Fitting a nanobody to a rapeseed lipid-transfer protein

The surface this nanobody covers on non-specific lipid-transfer protein 3 of Brassica napus is formed by two helical stretches and the loops that follow them. It is rich in glycine and alanine, so much of what it offers is backbone and small nonpolar groups. All structures and binding effects described here come from computation, not experiment.

Target sequence: ALSCGTVSGNLAACIGYLTQNGPVPTACCSGVTSLNNMARTTPDRQQACRCLVGAANALPTINVARAAGLPKACGVNIPYKISKTTNCNSVK

Starting nanobody: QLQLVESGGGLVQAGGSMRLSCAASGSEPDYYAGWHRQAPGKQRELVAAILGGGTYTDDSVKGRFTISRDNTKNTVYLQMNSLKVEDTAVYYCARNRSPGSPEYYWGQGTQVTVSS

Structure prediction before any mutation:
């Protein structure tokens, strides 16, 4: 089962991009790709979603627009927005 | 009850080193722990952080500052090497104990002054 420690740890390299200005680091996109690859079933995707919402809420200075655009910036197809308020029960 | 105890700040010459500590009471593992700094006339900025077992270090201090954690003491450290005058700021520890919790606990801040 996916743990939020693992999910959020994969995104630690993204913290600079999410909280400050600048380009998306390569390590950040590697983490987004790894996260996407780990979430293979609907329950996994819902769990990853909950972990990502938790991470977004844990970062005191997060730029929510950058969080929402992060999958596209990394070329990863994630079928929901990364935000503080995403309804993870609706993720398919 | 959560208490944050920051220590380690002070005056140091450029090129020197200093270690900041942020000890917290309790046994619950931190989800987020971070060091922020605020120089006079500037906004508070994130310097380094631990999130879910991964670490982040801002580019302005990368290679010079290292964040670490001692789980047996529930303490987060910031090792600052090769200090520059522009590192002068008040350094704040911030911690969040649970995923998804909006509650952050901030220290009172410790002054770091780097003289040339």

Residues are numbered sequentially along each chain, not by an antibody scheme. Each candidate is made from, and compared with, the parent, meaning the best design so far. CDR1, CDR2 and CDR3 are the nanobody's binding loops.

The first candidate combines Y31H in CDR1 with T55I in CDR2. Binder Y31 hydrogen-bonds to target S8 and lies against S8 and A58, while binder T55 grazes target A12. Predicted affinity is about the same, and the parent stays. Histidine keeps the S8 interactions but gives up A58, suggesting that a smaller polar ring can serve here. Isoleucine remains peripheral.

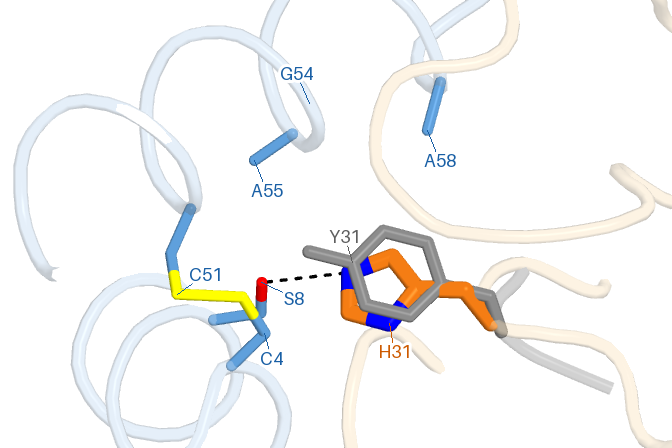
Y31H is shown with the old side chain in gray, the new one in orange, and target residues including S8 and A58 in blue. The close-ups each come from a single predicted structure, whose polar contacts are dashed; the discussion ignores those that don't recur across predictions.

G54A adds a methyl group to a CDR2 glycine that skims target G9 and A12. The candidate ties with the parent in silico and is set aside. Alanine only brushes target S8, G9 and A12, probably burying too little surface to matter.

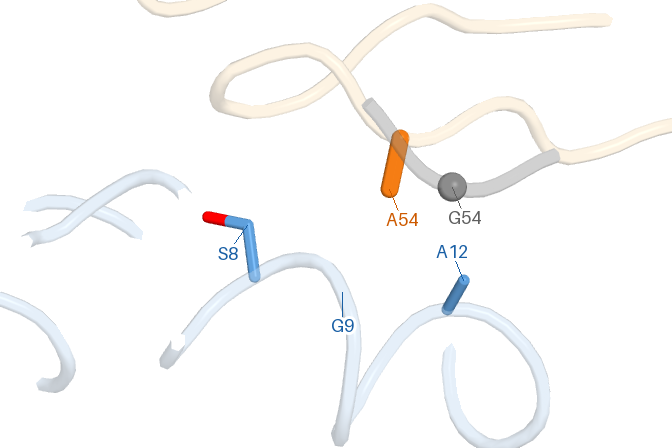
Binder G54A is shown beside target S8, G9 and A12.

G52L enlarges another CDR2 glycine, which has faint contact with target G5, S8 and G9. Predicted affinity hardly moves, so the parent stands. Leucine settles against target C4 and G5, and target S8 gains a hydrogen bond from the backbone of binder L51 while losing the one from binder Y31. These effects may cancel.

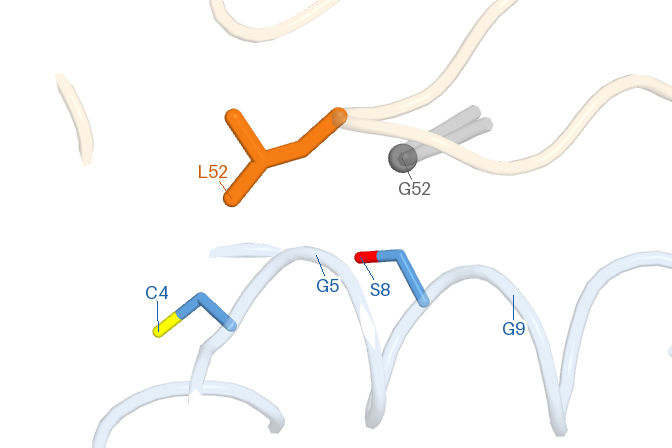
G52L is shown with target C4, G5, S8 and G9.

L51N, G54A and G100N come together. Binder L51 rests on target S8 and I15, binder G54 skims the same helix, and G100 in CDR3 shares a backbone hydrogen bond with target G54. This is a far poorer predicted binder and is dropped. No reliable binding arrangement emerges. Since G54A alone is neutral, suspicion falls on losing leucine's nonpolar surface, glycine's flexibility at 100, or both.

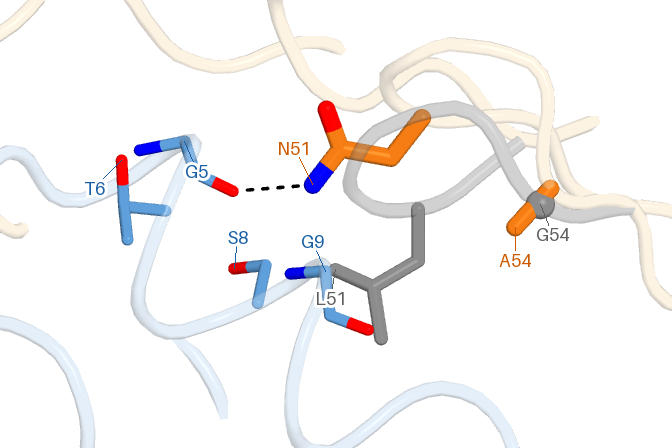
L51N and G54A are shown near target G5, T6, S8 and G9, with the parent overlaid on the candidate's pose.

S101L and Y104H both alter CDR3. Binder S101 grazes target N57, while binder Y104 hydrogen-bonds to the backbone of target N57, A58 and L59 and covers A58 through P60. The candidate slightly outperforms the parent in silico and replaces it. Histidine retains the bonds to N57 and A58 and the contact with A58 and P60, binder L101 stays marginal, and binder L51 now reaches target L59. Neither change can be credited separately.

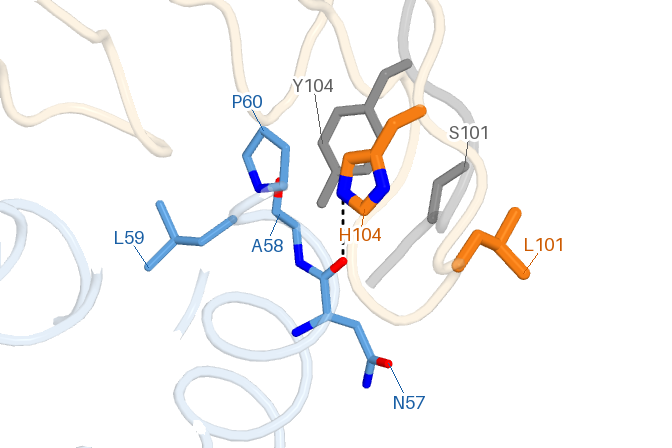
Y104H and S101L are shown with target N57, A58, L59 and P60.

Next, G52L is combined with G53E and P102S. In the parent, G52 brushes target S8, G53 has no lasting contact, and P102 skims target N57. Predicted affinity increases greatly, and all three changes are carried forward. Binder L52 meets target C4 and G5, and E53 also lies against G5. The backbones of binder L51, E53 and G54 now hydrogen-bond to target S8, in place of binder Y31. Because G52L alone was neutral on the earlier parent, the gain plausibly reflects changes working together to seat CDR2 on the helix.

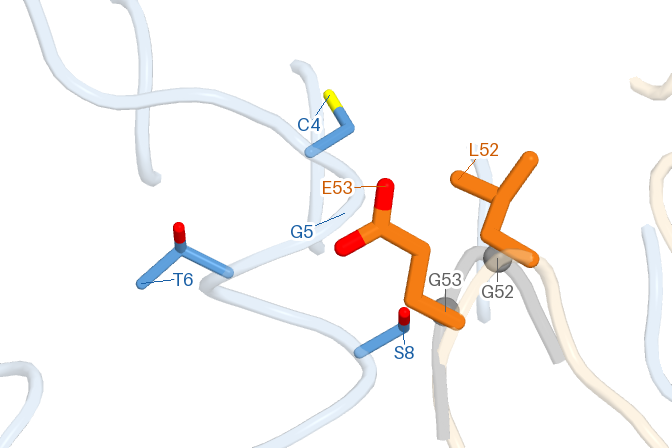
G52L and G53E are shown with target C4, G5, T6 and S8.

G54A returns on this parent, where the glycine's backbone bonds to target S8. It is an equally good predicted binder, near enough, and is not kept. Alanine touches S8, but the backbone bonds from binder positions 53 and 54 disappear, perhaps offsetting the added contact.

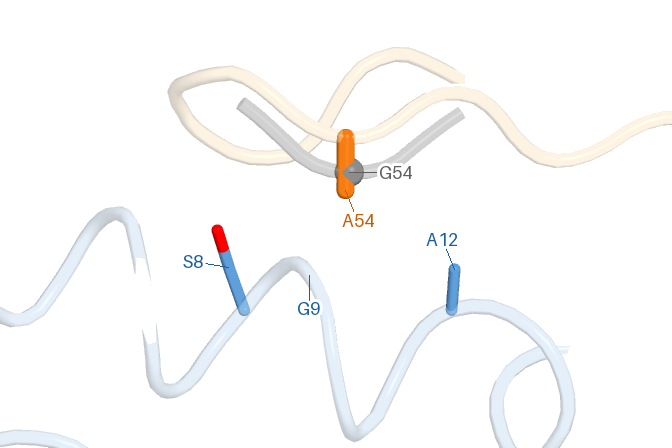
Binder G54A is shown against target S8, G9 and A12.

L52M replaces the leucine lying against target C4 and G5. The candidate underperforms in silico, so leucine stays. Methionine holds C4 but not G5. A branched side chain may cover the flat surface at a helical glycine better than a flexible, unbranched one.

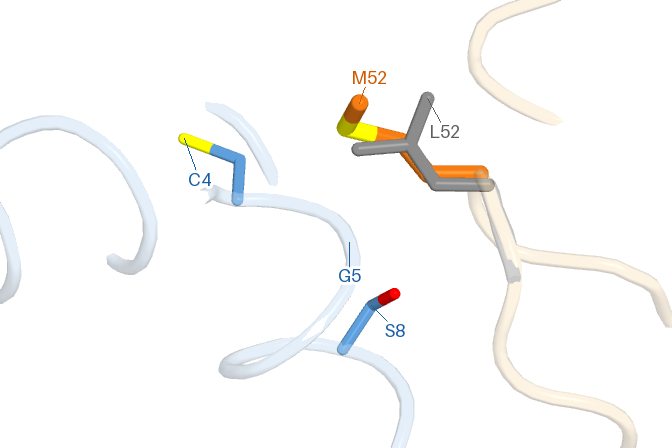
L52M is shown with target C4, G5 and S8.

L52G removes that same side chain from target C4 and G5, while P99S replaces a CDR3 proline resting on target G54, N57 and A58. Predicted affinity decreases, and the parent is retained. Binder G52 merely grazes target S8, S99 makes no lasting contact, and L101 moves onto target G54 and A58. Binder L51 and G54 also lose interactions with S8, so a loosened CDR2 is a likely cause, though this pair alone cannot establish it.

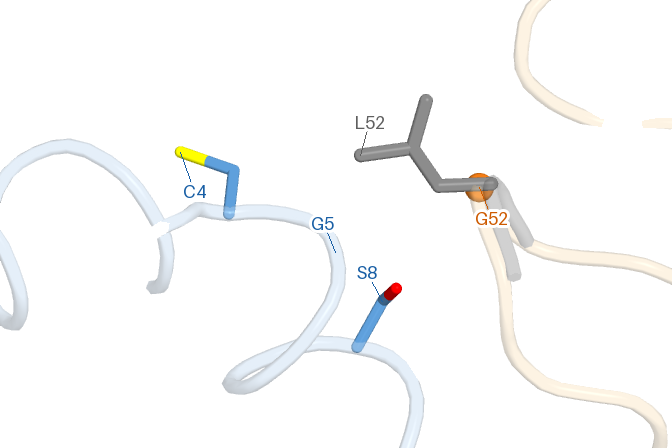
L52G is shown with target C4, G5 and S8.

Y32V and H104Q replace two binder rings that both contact target A58, L59 and P60, with H104 also bonding to the target backbone. The candidate underperforms by a wide margin in silico and is discarded. Glutamine preserves the bonds to N57 and A58, whereas valine touches target A55, A58 and L59 but misses P60. Those hydrogen bonds apparently do not suffice without one or both rings.

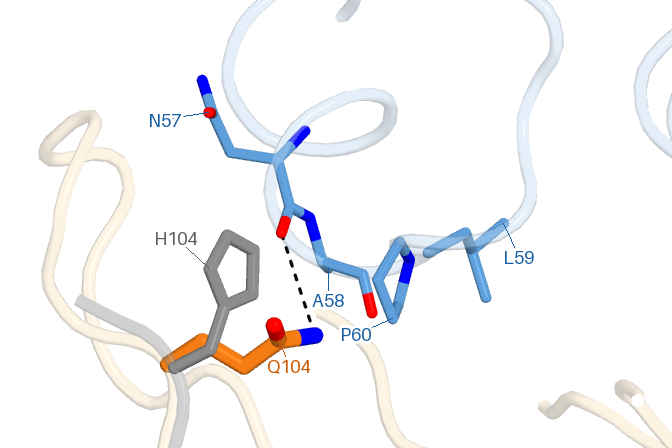
H104Q is shown with target N57 through P60, with the parent overlaid on the candidate's pose.

Y31Q is paired with A94M. Binder Y31 now sits over target G54 and A58, and binder A94 only just reaches target P60. The result is a much poorer predicted binder, and neither change is kept. Methionine gains contact with P60, but glutamine scarcely reaches the tyrosine's partners, and binder L46 and D58 lose hydrogen bonds to target Q20. Losing the ring or crowding in methionine could have shifted the interface.

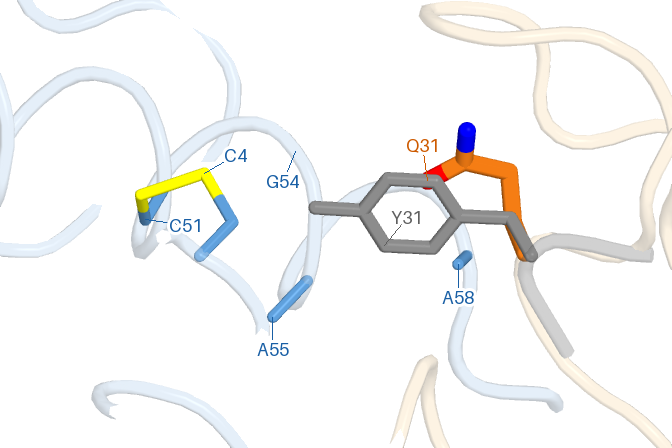
Y31Q is shown with target C4, C51, G54, A55 and A58.

Y32W, L51Q and H104F alter all three loops. Binder Y32 and H104 meet target A58 through P60, and binder L51 lies among target S8, I15 and A55. Predicted affinity decreases sharply, leaving the parent in place. The complex cannot be modelled with confidence, so contacts offer no explanation. Extra bulk, a polar group in a nonpolar site and a ring unable to donate hydrogen bonds are all possible costs.

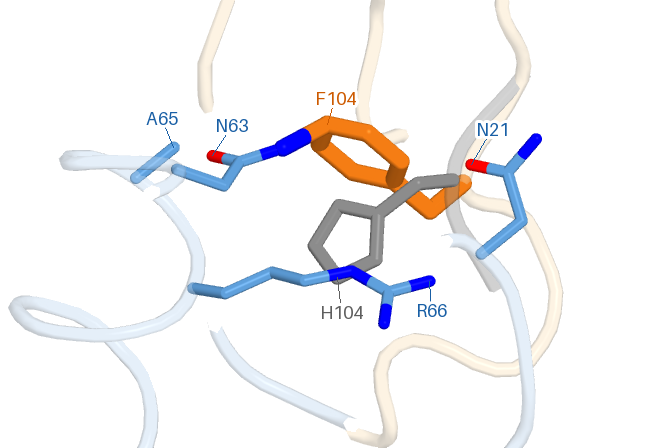
H104F is shown with target N21, N63, A65 and R66, with the parent overlaid on the candidate's pose.

S102N changes a serine at the fringe of target N57. Predicted affinity is essentially unchanged, and serine stays. Asparagine is just as peripheral, which suggests this position contributes little directly.

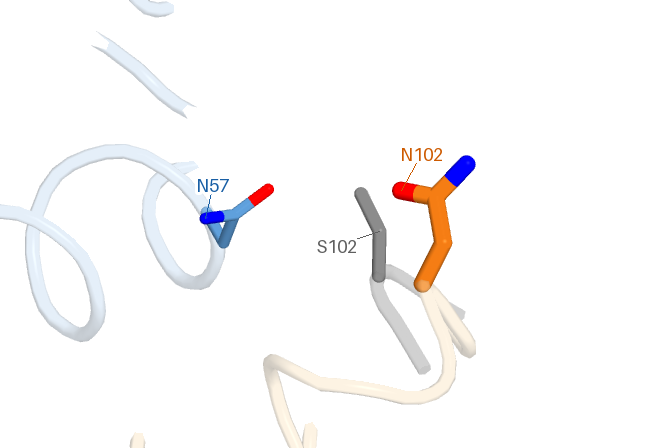
S102N is shown beside target N57.

Y32I and T55V replace the tyrosine on target A58, L59 and P60 and the threonine skimming target A12. This candidate is a far poorer predicted binder and is dropped. Isoleucine contacts target A55 and A58 but neither L59 nor P60, while valine stays marginal. As with Y32V, a shorter aliphatic side chain misses the proline, pointing to a need for the ring, although neither change is tested alone.

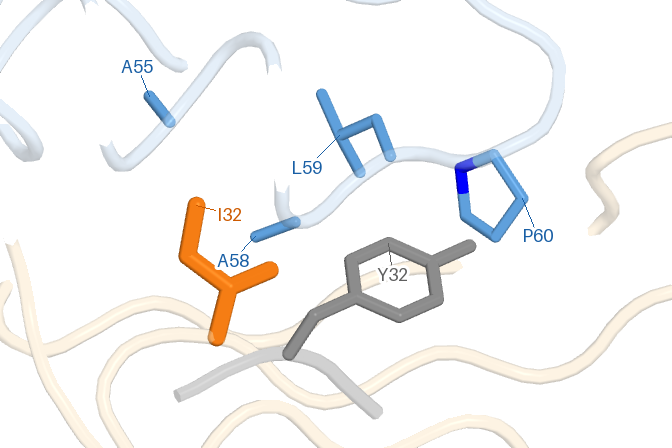
Y32I is shown with target A55, A58, L59 and P60.

L51H, L52T and S102Q follow. Binder L51 contacts target S8, I15 and A55, L52 covers target C4 and G5, and S102 brushes target N57. In silico the candidate underperforms heavily and is not kept. It has no dependable placement on the target. Making both CDR2 leucines more polar seems a likelier cause than the peripheral change at 102.

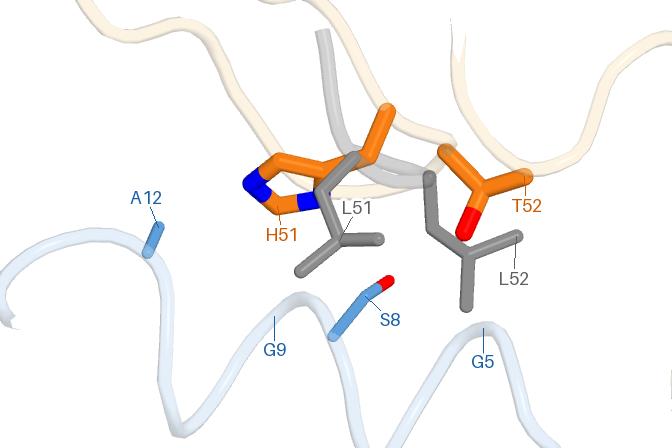
L51H and L52T are shown near target G5, S8, G9 and A12, with the parent overlaid on the candidate's pose.

Another candidate joins L51I, T57Y and P99S. Binder L51 lies on target S8, I15 and A55, binder T57 has no lasting contact, and P99 rests on target G54, N57 and A58. Predicted affinity holds about level, so the parent remains. Isoleucine keeps the backbone bond to S8 and touches target A55 and L59, suggesting that another nonpolar residue is tolerable. Binder Y57 and S99 stay clear of the target, while L101 takes up target G54 and N57.

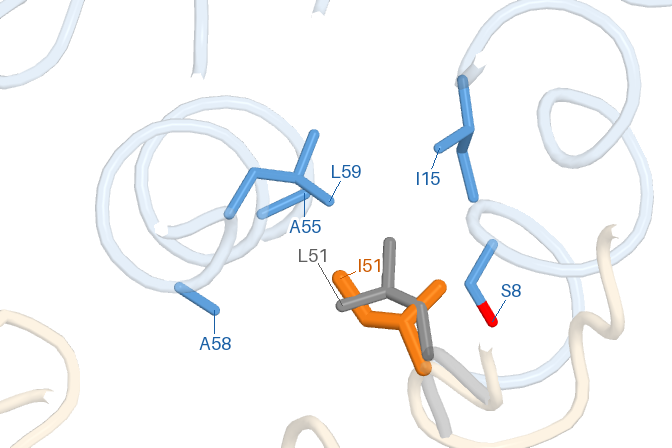
L51I is shown with target S8, I15, A55, A58 and L59.

Y31V, Y56H and D58S each shrink a side chain. Binder Y31 covers target G54 and A58, Y56 covers target I15 and G16, and D58 hydrogen-bonds to target Q20. Predicted affinity decreases steeply, and the changes are discarded. Valine only grazes A58, histidine keeps I15 but loses G16, and serine no longer bonds to Q20. Several losses probably add up.

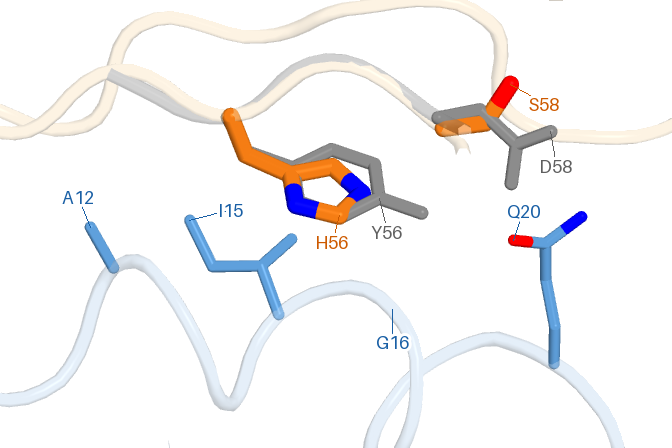
Y56H and D58S are shown with target A12, I15, G16 and Q20.

P99S is then made alone, replacing the proline on target G54, N57 and A58. It yields a better predicted binder and becomes the parent. Serine makes no lasting contact, but binder L101 now covers those target residues, so removing proline may free the loop to seat the leucine. This also implies that L52G caused the earlier decline, and that L51I, T57Y or both offset the benefit of P99S.

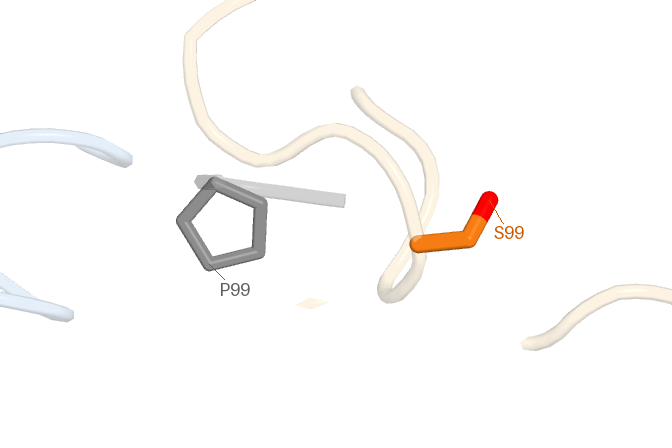
P99S is shown with the parent overlaid on the candidate's pose and no target residue close enough to draw.

This candidate is the best overall. It carries G52L, G53E, P99S, S101L, P102S and Y104H, has a confidently modelled interface, and is a far better predicted binder than the starting nanobody.

Final nanobody: QLQLVESGGGLVQAGGSMRLSCAASGSEPDYYAGWHRQAPGKQRELVAAILLEGTYTDDSVKGRFTISRDNTKNTVYLQMNSLKVEDTAVYYCARNRSSGLSEHYWGQGTQVTVSS

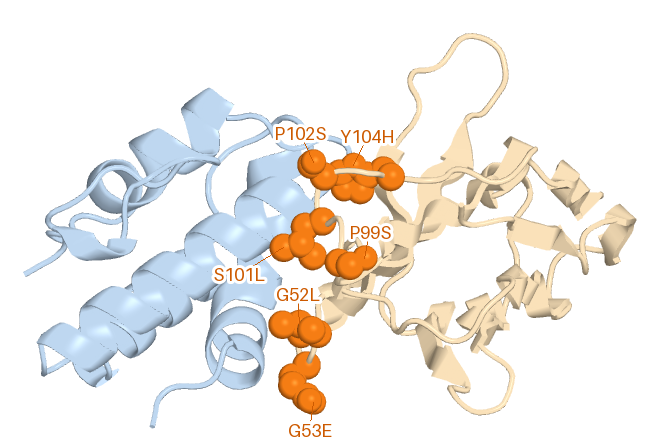
The whole final complex is shown with the target in pale blue, the binder in pale orange, and side chains that differ from the start as orange spheres.

Along the target's first helix, the predictions favor a closely seated CDR2: a nonpolar residue at binder position 51, leucine at 52 over target C4 and G5, glutamate at 53 beside it, backbone hydrogen bonds to target S8, and tyrosine at 56 over target I15 and G16. Across target G54 through P60, they favor rings at binder positions 31 and 32, a hydrogen-bonding ring such as histidine at 104, and leucine at 101 with serine rather than proline at 99. The binder's framework adds W106 against target P60 and a backbone bond from L46 to target Q20.

Little is predicted to come from alanine at binder position 54 or from the swaps at 55 and away from serine at 102. The changes to avoid are methionine or glycine at 52 and, on the less certain evidence of combined changes, polar residues at 51 and nonaromatic ones at 31 or 32.